A tryptophan on a helix sits amid the site we are looking at, with acidic and basic side chains on the loops nearby. It belongs to our target, a Toprim domain-containing protein from a Candidatus Bathyarchaeota archaeon. Every structure and outcome here is computed, and none is measured.

Here is the target: MNSSIRRKLEEIEKTIRKLISQSESGVPIIVEGRRDEVALRRLKIQGEIICLKARGDSFHDFTWNLTGDREVAVLTDFDREGTYLAARLVDELTHMKVKADITAWKRLKALCRPDVRAVEELAEYVERLRRESASD

And here is the starting binder, a nanobody: EVQLVESGGRLVRTGGSLRLSCAASGRTSSIATMGWFRQAPGKEREVVAAIFWDDDSTWHADFVKGRFTISRDNAKNTVYLQMNSLKPEDTAVYYCAAVLRRIRSSSFSYWGQGTQVTVSS

Predicted structure:
Amino acid sequence: MNSSIRRKLEEIEKTIRKLISQSESGVPIIVEGRRDEVALRRLKIQGEIICLKARGDSFHDFTWNLTGDREVAVLTDFDREGTYLAARLVDELTHMKVKADITAWKRLKALCRPDVRAVEELAEYVERLRRESASD
Amino acid sequence: EVQLVESGGRLVRTGGSLRLSCAASGRTSSIATMGWFRQAPGKEREVVAAIFWDDDSTWHADFVKGRFTISRDNAKNTVYLQMNSLKPEDTAVYYCAAVLRRIRSSSFSYWGQGTQVTVSS
């Protein structure tokens, strides 16, 4: 029923608006790769996005470079590997006194799986839901 | 630009103590974090300790378990690593590192040249 789709879309849009606001306040968002970044830019996220896999840094060097921030938002993929990476980031960053915020990740995973497995798919999924909710 | 100069590395005996220093110069007002890494031959570089410049809170890796203490001299932009109860496995080149506060779309880290610490059995 279109009301169920509209309700789901409303919750996704609310989560994305919180991410946009968080990004505008200077909190960088950690994603796995460049395609994830492109998807987030399509969703109007304009602040710093940092790609975990972009530079070949060791995981420890990557997390060290994040200590220039006291908070980051984590948005890895919603599959098993992405969940493992999110847990590793939370653990390592917490030890280095950096807040690793997974609130949006948890919410989007719950709302968008199984249809979305990677962040790179998120923008197209949201655009599809927008069309489906408007056809009523 | 930030320059980091380490000093204090030398040969010490097992159980001994050593204090490393790292002086930061240049555009130091943007520093958010300073710390120490070490790299033993054939091993990956690993973080030893860090100090945050906003509140002087500190962090130490588990493998140094109260033997090493990072500290800071606020007046001189100098960071120290006090190393006590040294073991042969602490033998490594020790690097000072700094991370600048993120401004807009970039973040930078700077590294010293390293100072050799050798712990003899």

We number sequentially along each chain, with no antibody scheme. That tryptophan is the target's Trp64, and the binder surrounds it with Thr33, Phe37, Val47, Ala50, Ala97 and Val99. From CDR2, Phe52 lies against the target's Met96 and Lys97, and Trp59 against its His95. Salt bridges run from the binder's Arg45, Asp54 and Arg102 to, respectively, the target's Asp61, its Arg70, and its acidic pair, Glu48 and Asp69. This design is the current lead as we begin, and each variant is built on, and compared with, the lead of the moment.

We start with G35A in CDR1, which comes out far behind in the prediction. Gly35 only grazes the target's Trp64, and with alanine there the binder cannot be placed reliably. A plausible reading is that the absence of a side chain leaves room for the indole ring, and even a methyl group crowds it.

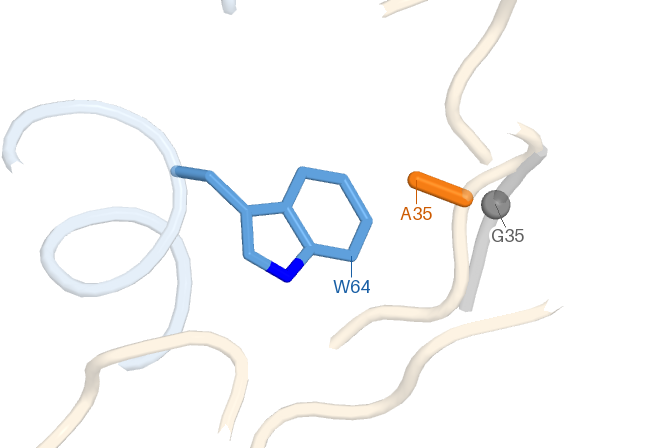
G35A is laid onto the earlier pose beside target Trp64, with old side chains gray, new ones orange and target residues blue in the close-ups. Dashes in these pictures mark polar contacts in a single prediction; some don't hold up in repeat predictions, and the text doesn't count them.

W59V+A97W is also far inferior by the score. In the lead, Trp59 rests on the target's His95 and hydrogen-bonds to its backbone, while Ala97 of CDR3 touches Trp64. The variant has no dependable pose. Removing a broad ring from one spot or forcing one into the other could each be responsible.

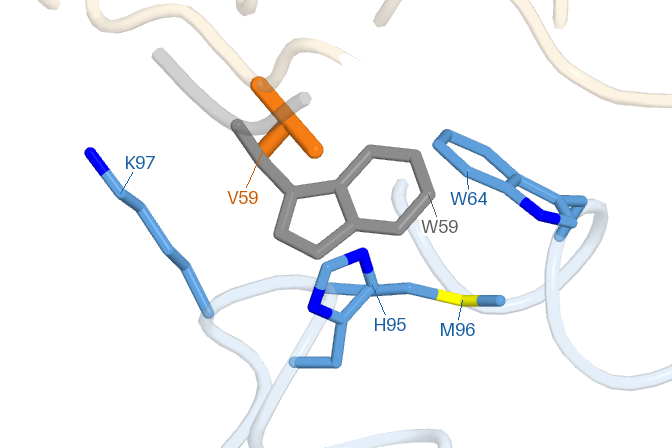
W59V is shown with target Trp64, His95, Met96 and Lys97.

With T33Y+F52R+V99L, the design falls far behind in the prediction. It replaces Thr33 and Val99, which flank the target's Trp64, and puts a charge where Phe52 meets Met96 and Lys97. No trustworthy complex emerges, so crowding by the larger side chains is only a guess.

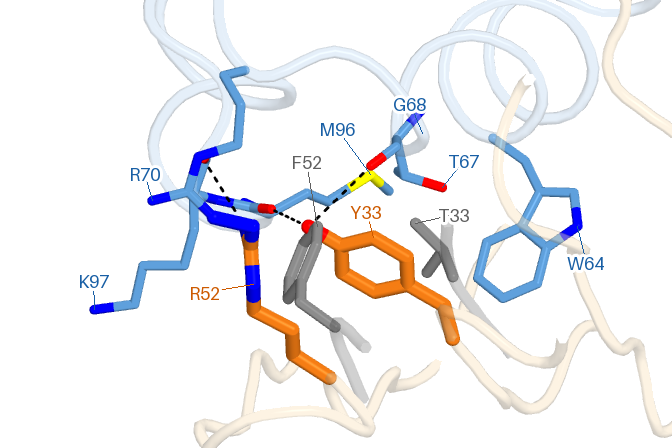
T33Y and F52R appear among target Trp64, Thr67, Arg70, Met96 and Lys97.

A32S+T58V+S105P, a mutation in each CDR, is inferior by the score. The original residues only brush the target: Ala32 at Thr67 and Gly68, Thr58 at Lys97, and Ser105 at Glu48. Such faint contacts do not explain why the pose becomes uncertain, though proline might restrict the shape of CDR3.

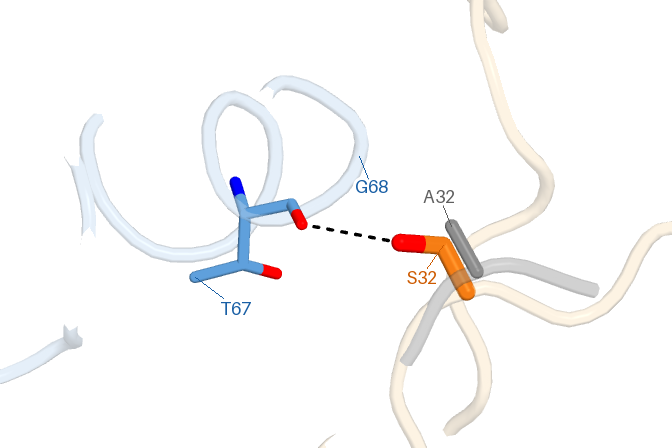
A32S is drawn next to target Thr67 and Gly68.

S105R on its own comes out about level with the current lead. The arginine lies against the target's Glu48 and gains a backbone hydrogen bond with it, but the binder's Arg102 loses its salt bridge to the same glutamate. It looks like an even trade, and we keep the starting design.

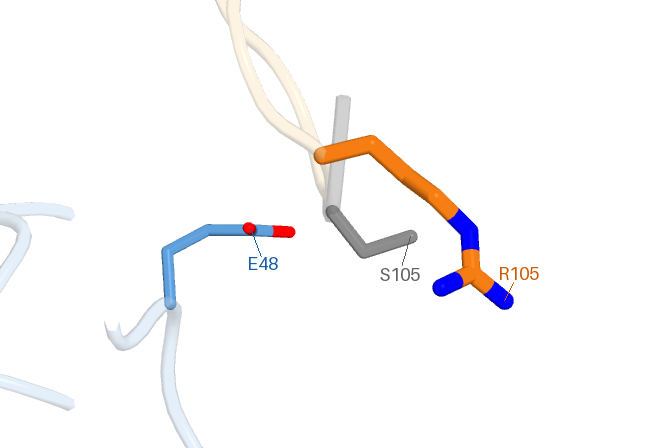
S105R is seen with target Glu48.

Now F52Y+R101K, which comes out far ahead in the prediction. Where Phe52 leans on the target's Met96 and Lys97, Tyr52 leans on Thr67 and Arg70 and hydrogen-bonds to the Met96 backbone. The binder's Trp59 shifts its own hydrogen bond from the backbone of His95 to that of Met96. Position 101 goes from skimming the target's Gly68 to having no lasting contact. A ring tipped with a hydroxyl seems well suited to exposed backbone, although the mutations arrive together and we cannot divide the credit. Both are carried forward.

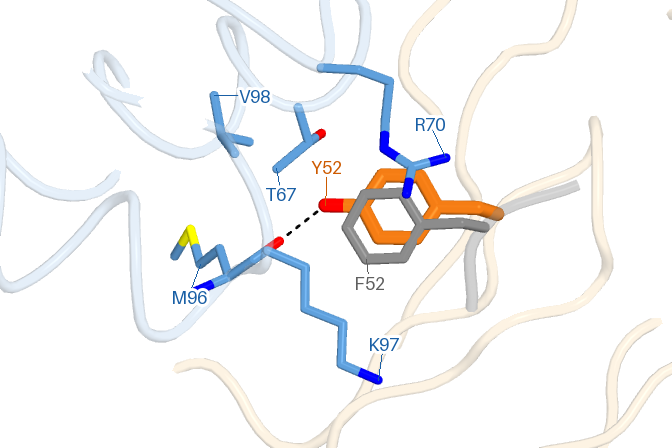
F52Y is shown amid target Thr67, Arg70, Met96, Lys97 and Val98.

A98M+R102K+S106G, all in CDR3, is superior by the score and becomes the current lead. Arg102 contacts the target's Glu48 and Ile50 and forms a salt bridge with Asp69, whereas Lys102 has no settled partner. Instead, the binder's Lys101 steps in, pairing with Glu48 and lying along Gly68 and Asp69. Positions 98 and 106 hardly touch the target before or after. The gain may come from a rearranged loop, but no single mutation is isolated.

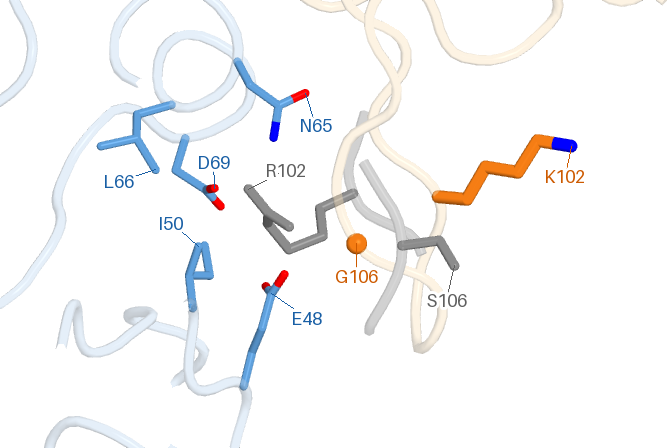
R102K and S106G appear with target Glu48, Ile50, Asn65 and Asp69.

T33I puts the design far behind in the prediction. Thr33 of CDR1 nestles against the target's Trp64 and Thr67 and hydrogen-bonds to both the side chain and the backbone of Thr67. Isoleucine keeps the packing but has no hydroxyl for those bonds, and the binder's Trp59 also loses its bond to Met96. Hydrophobic contact alone appears insufficient here.

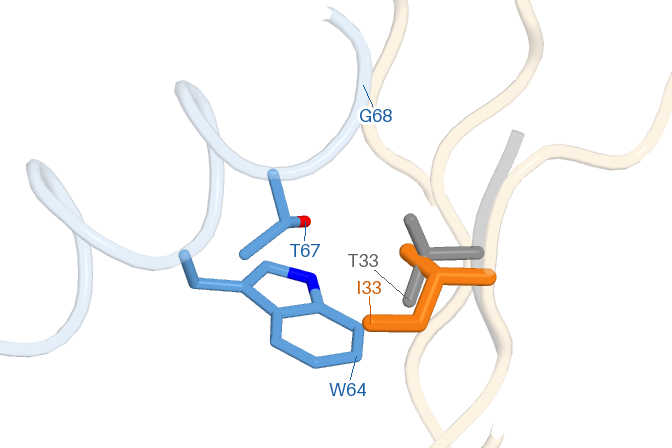
T33I is drawn against target Trp64, Thr67 and Gly68.

D54S, in CDR2, comes out ahead in the prediction and joins the current lead. Asp54 forms a salt bridge with the target's Arg70, which serine scarcely reaches, and the binder's Trp59 stops touching Trp64. Those losses do not explain a gain. Since the binder's Asp55 pairs with Arg70 in the new lead, a neighbouring carboxylate may simply be surplus.

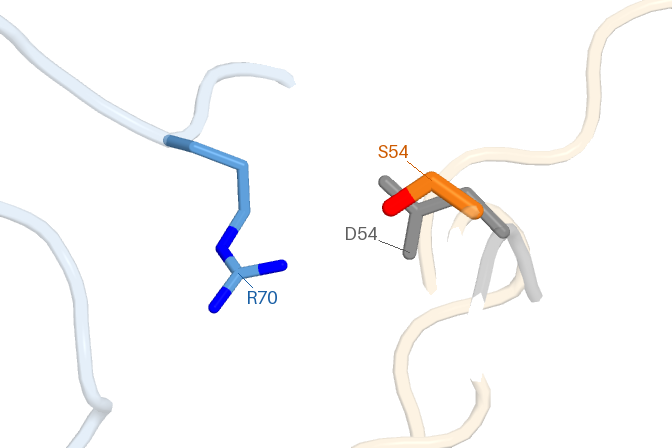
D54S is shown beside target Arg70.

D55E+V99T proves far inferior by the score. It lengthens the acid that pairs with the target's Arg70, and it swaps a methyl for a hydroxyl where Val99 presses on Trp64. No reliable pose results. Either a misplaced charge or a polar group against the indole could account for that.

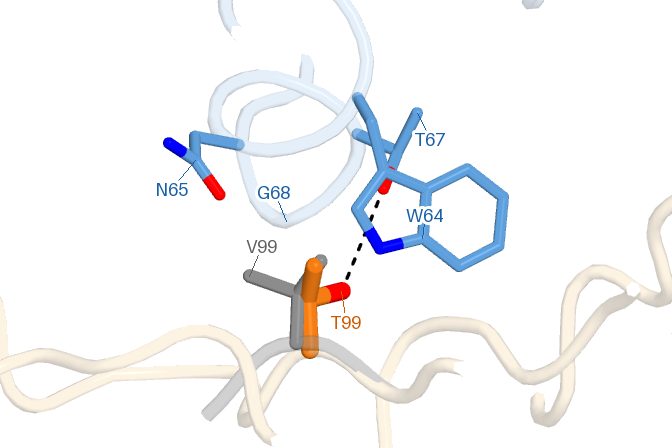
V99T appears with target Trp64, Asn65, Thr67 and Gly68.

For Y52R+M98A, the prediction puts the variant behind. Arg52 spreads along the target's Gly68, Asp69 and Arg70 and hydrogen-bonds to the backbones of Thr67 and Lys97. However, the Met96 backbone loses its bonds from both position 52 and Trp59, which may outweigh the new contacts. Position 98 stays at the fringe of Trp64, and its share in the result is unknown.

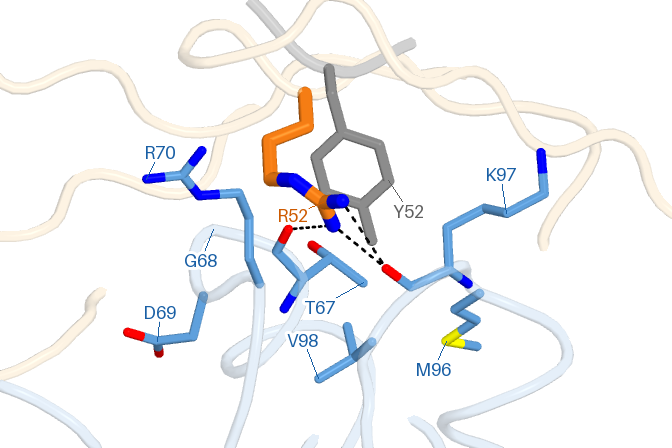
Y52R is seen with target Thr67 through Arg70 and Met96 through Val98.

T33V+Y52R+M98A is far inferior to the current lead by the score, and its placement is uncertain. It differs from the previous variant only by valine, which has threonine's shape without the hydroxyl. The steeper drop agrees with T33I and suggests that hydrogen bonding to the target's Thr67 matters.

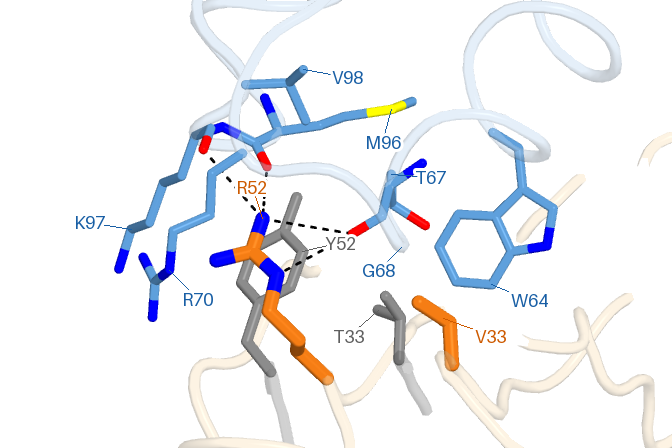
Y52R and T33V are shown with target Trp64, Thr67, Arg70 and Met96.

Next, D55E+K101R+F108P lands far behind in the prediction. Glu55 fails to keep the salt bridge that Asp55 makes with the target's Arg70. Arg101 leaves the lysine's partners, Glu48 and Asp69, and sits near Arg70, positive against positive. Position 108 stays in marginal contact with Asn65. The spoiled charge pairing is a likely cause, though proline could also distort the loop.

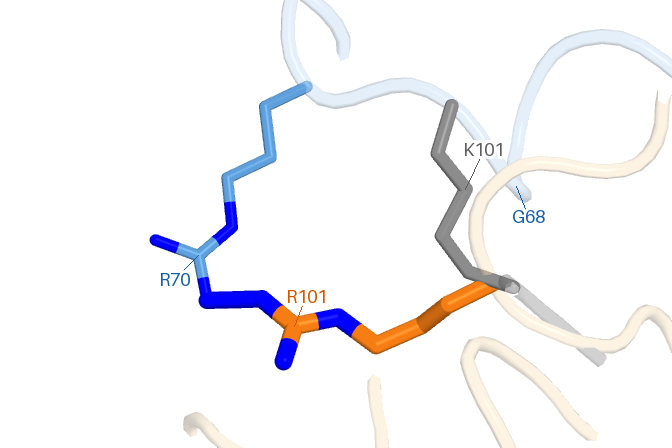
K101R is drawn near target Gly68 and Arg70, with the old binder laid onto the new pose.

By the score, K101A+G106S is far inferior. Alanine gives up all of Lys101's contacts with the target's Glu48, Gly68 and Asp69, and Ser106 loses the glycine's light touch on Glu48. The binder's Lys102 takes over the salt bridges, yet Trp59 and Ser107 lose their hydrogen bonds to Met96 and Asn65. Supplying the charge from next door does not seem to be equivalent.

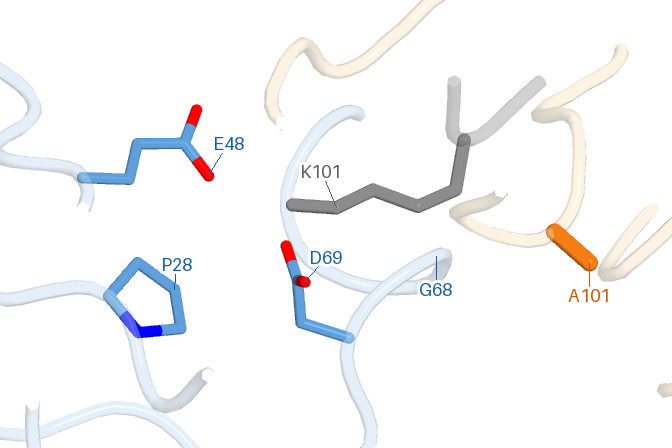
K101A appears beside target Pro28, Glu48, Gly68 and Asp69.

G106A+S107G comes out far behind in the prediction. Ala106 gains a backbone hydrogen bond with the target's Glu48, while Gly107 loses the one Ser107 makes with Asn65. That exchange hardly explains so large a drop. Moving a glycine along the chain may change which shapes CDR3 prefers.

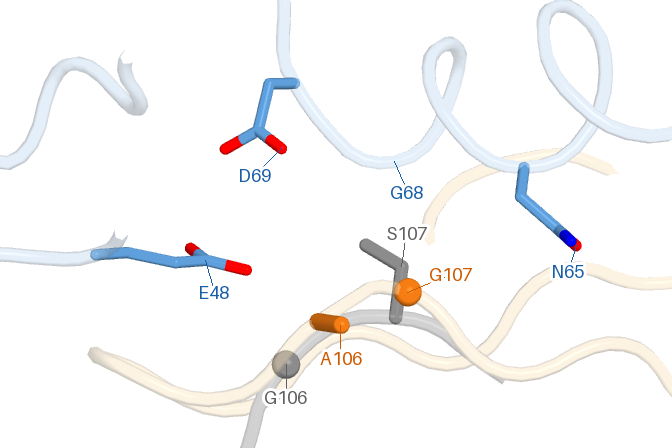
S107G and G106A are shown with target Glu48, Asn65, Gly68 and Asp69.

The single mutation Y52L is far inferior by the score. Leucine touches the target's Lys97, but it gives up the tyrosine's packing against Thr67 and Arg70 and its bond to the Met96 backbone. The binder's Thr33 loosens its hold on Thr67 too. Taken with phenylalanine and arginine, this suggests that position 52 benefits from having ring and hydroxyl together.

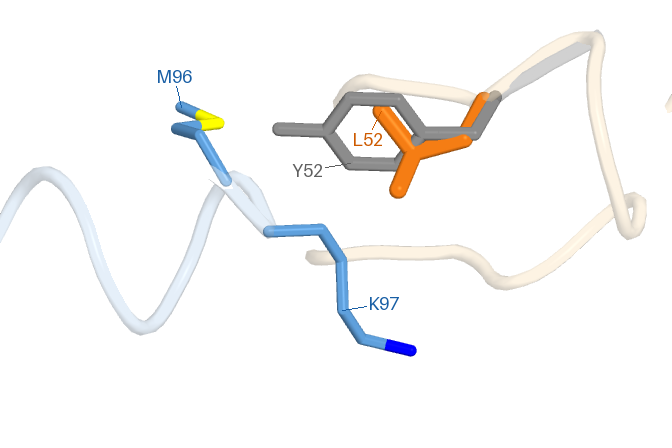
Y52L is seen by target Met96 and Lys97, with the old binder laid onto the new pose.

S107R leaves the variant far behind in the prediction. Serine's backbone hydrogen bond with the target's Asn65 gives way to salt bridges with Glu48 and Asp69, which the binder's Lys102 also engages. Meanwhile, in CDR1, Ala32 comes off the target's Gly68, and Thr33 loses its packing and backbone bond with Thr67. The added charge pairs may draw the binder out of its better seating.

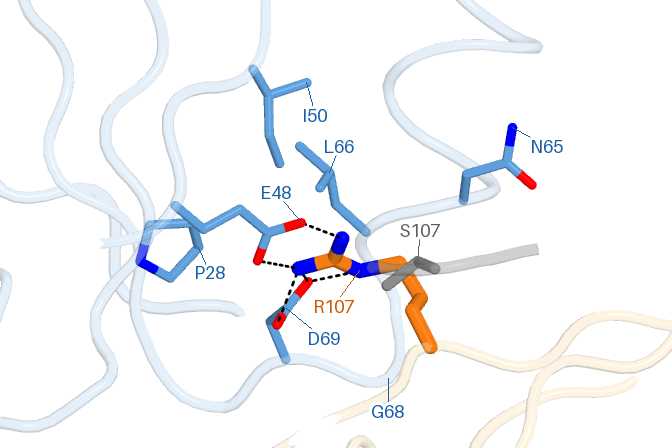
S107R is drawn among target Glu48, Ile50, Asn65, Gly68 and Asp69.

The best design overall therefore carries F52Y+D54S+A98M+R101K+R102K+S106G. It comes out far ahead of the start in the prediction, and its interface is modelled with confidence.

Here is its sequence: EVQLVESGGRLVRTGGSLRLSCAASGRTSSIATMGWFRQAPGKEREVVAAIYWSDDSTWHADFVKGRFTISRDNAKNTVYLQMNSLKPEDTAVYYCAMVLKKIRSGSFSYWGQGTQVTVSS

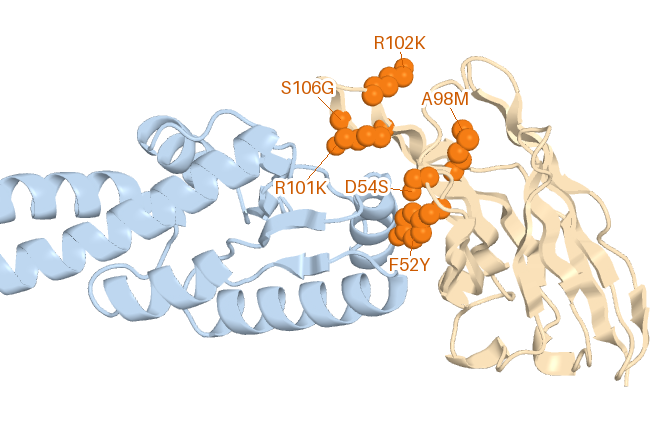
The whole final complex shows the target in pale blue and the binder in pale orange, with side chains that differ from the start as orange spheres.

So what does this target want from a binder? Around its Trp64, the predictions favor a snug, largely nonpolar pocket, made from the binder's Phe37, Ala50, Ala97, Val99 and Trp111, with glycine kept at 35. At the rim, they favor side chains that both pack and hydrogen-bond: threonine at 33 for the target's Thr67, and tyrosine at 52 and tryptophan at 59 for the backbone of its Met96.

Farther out, they favor well-placed charges. The binder's Arg45 meets Asp61, its Asp55 meets Arg70 with a neutral serine alongside at 54, and its Lys101 meets Glu48 and Asp69. Along CDR3, the preferred arrangement has glycine at 106, with Ser107 and Ser109 bonding to the target's Asn65.

The predictions argue against adding bulk around the tryptophan, removing the hydroxyl at 33 or 52 and, less certainly, lengthening the acid at 55. They also warn against collecting salt bridges for their own sake: here a design can shed one and come out ahead, or gain more and fall far behind as the contacts around the target's Thr67 slip away.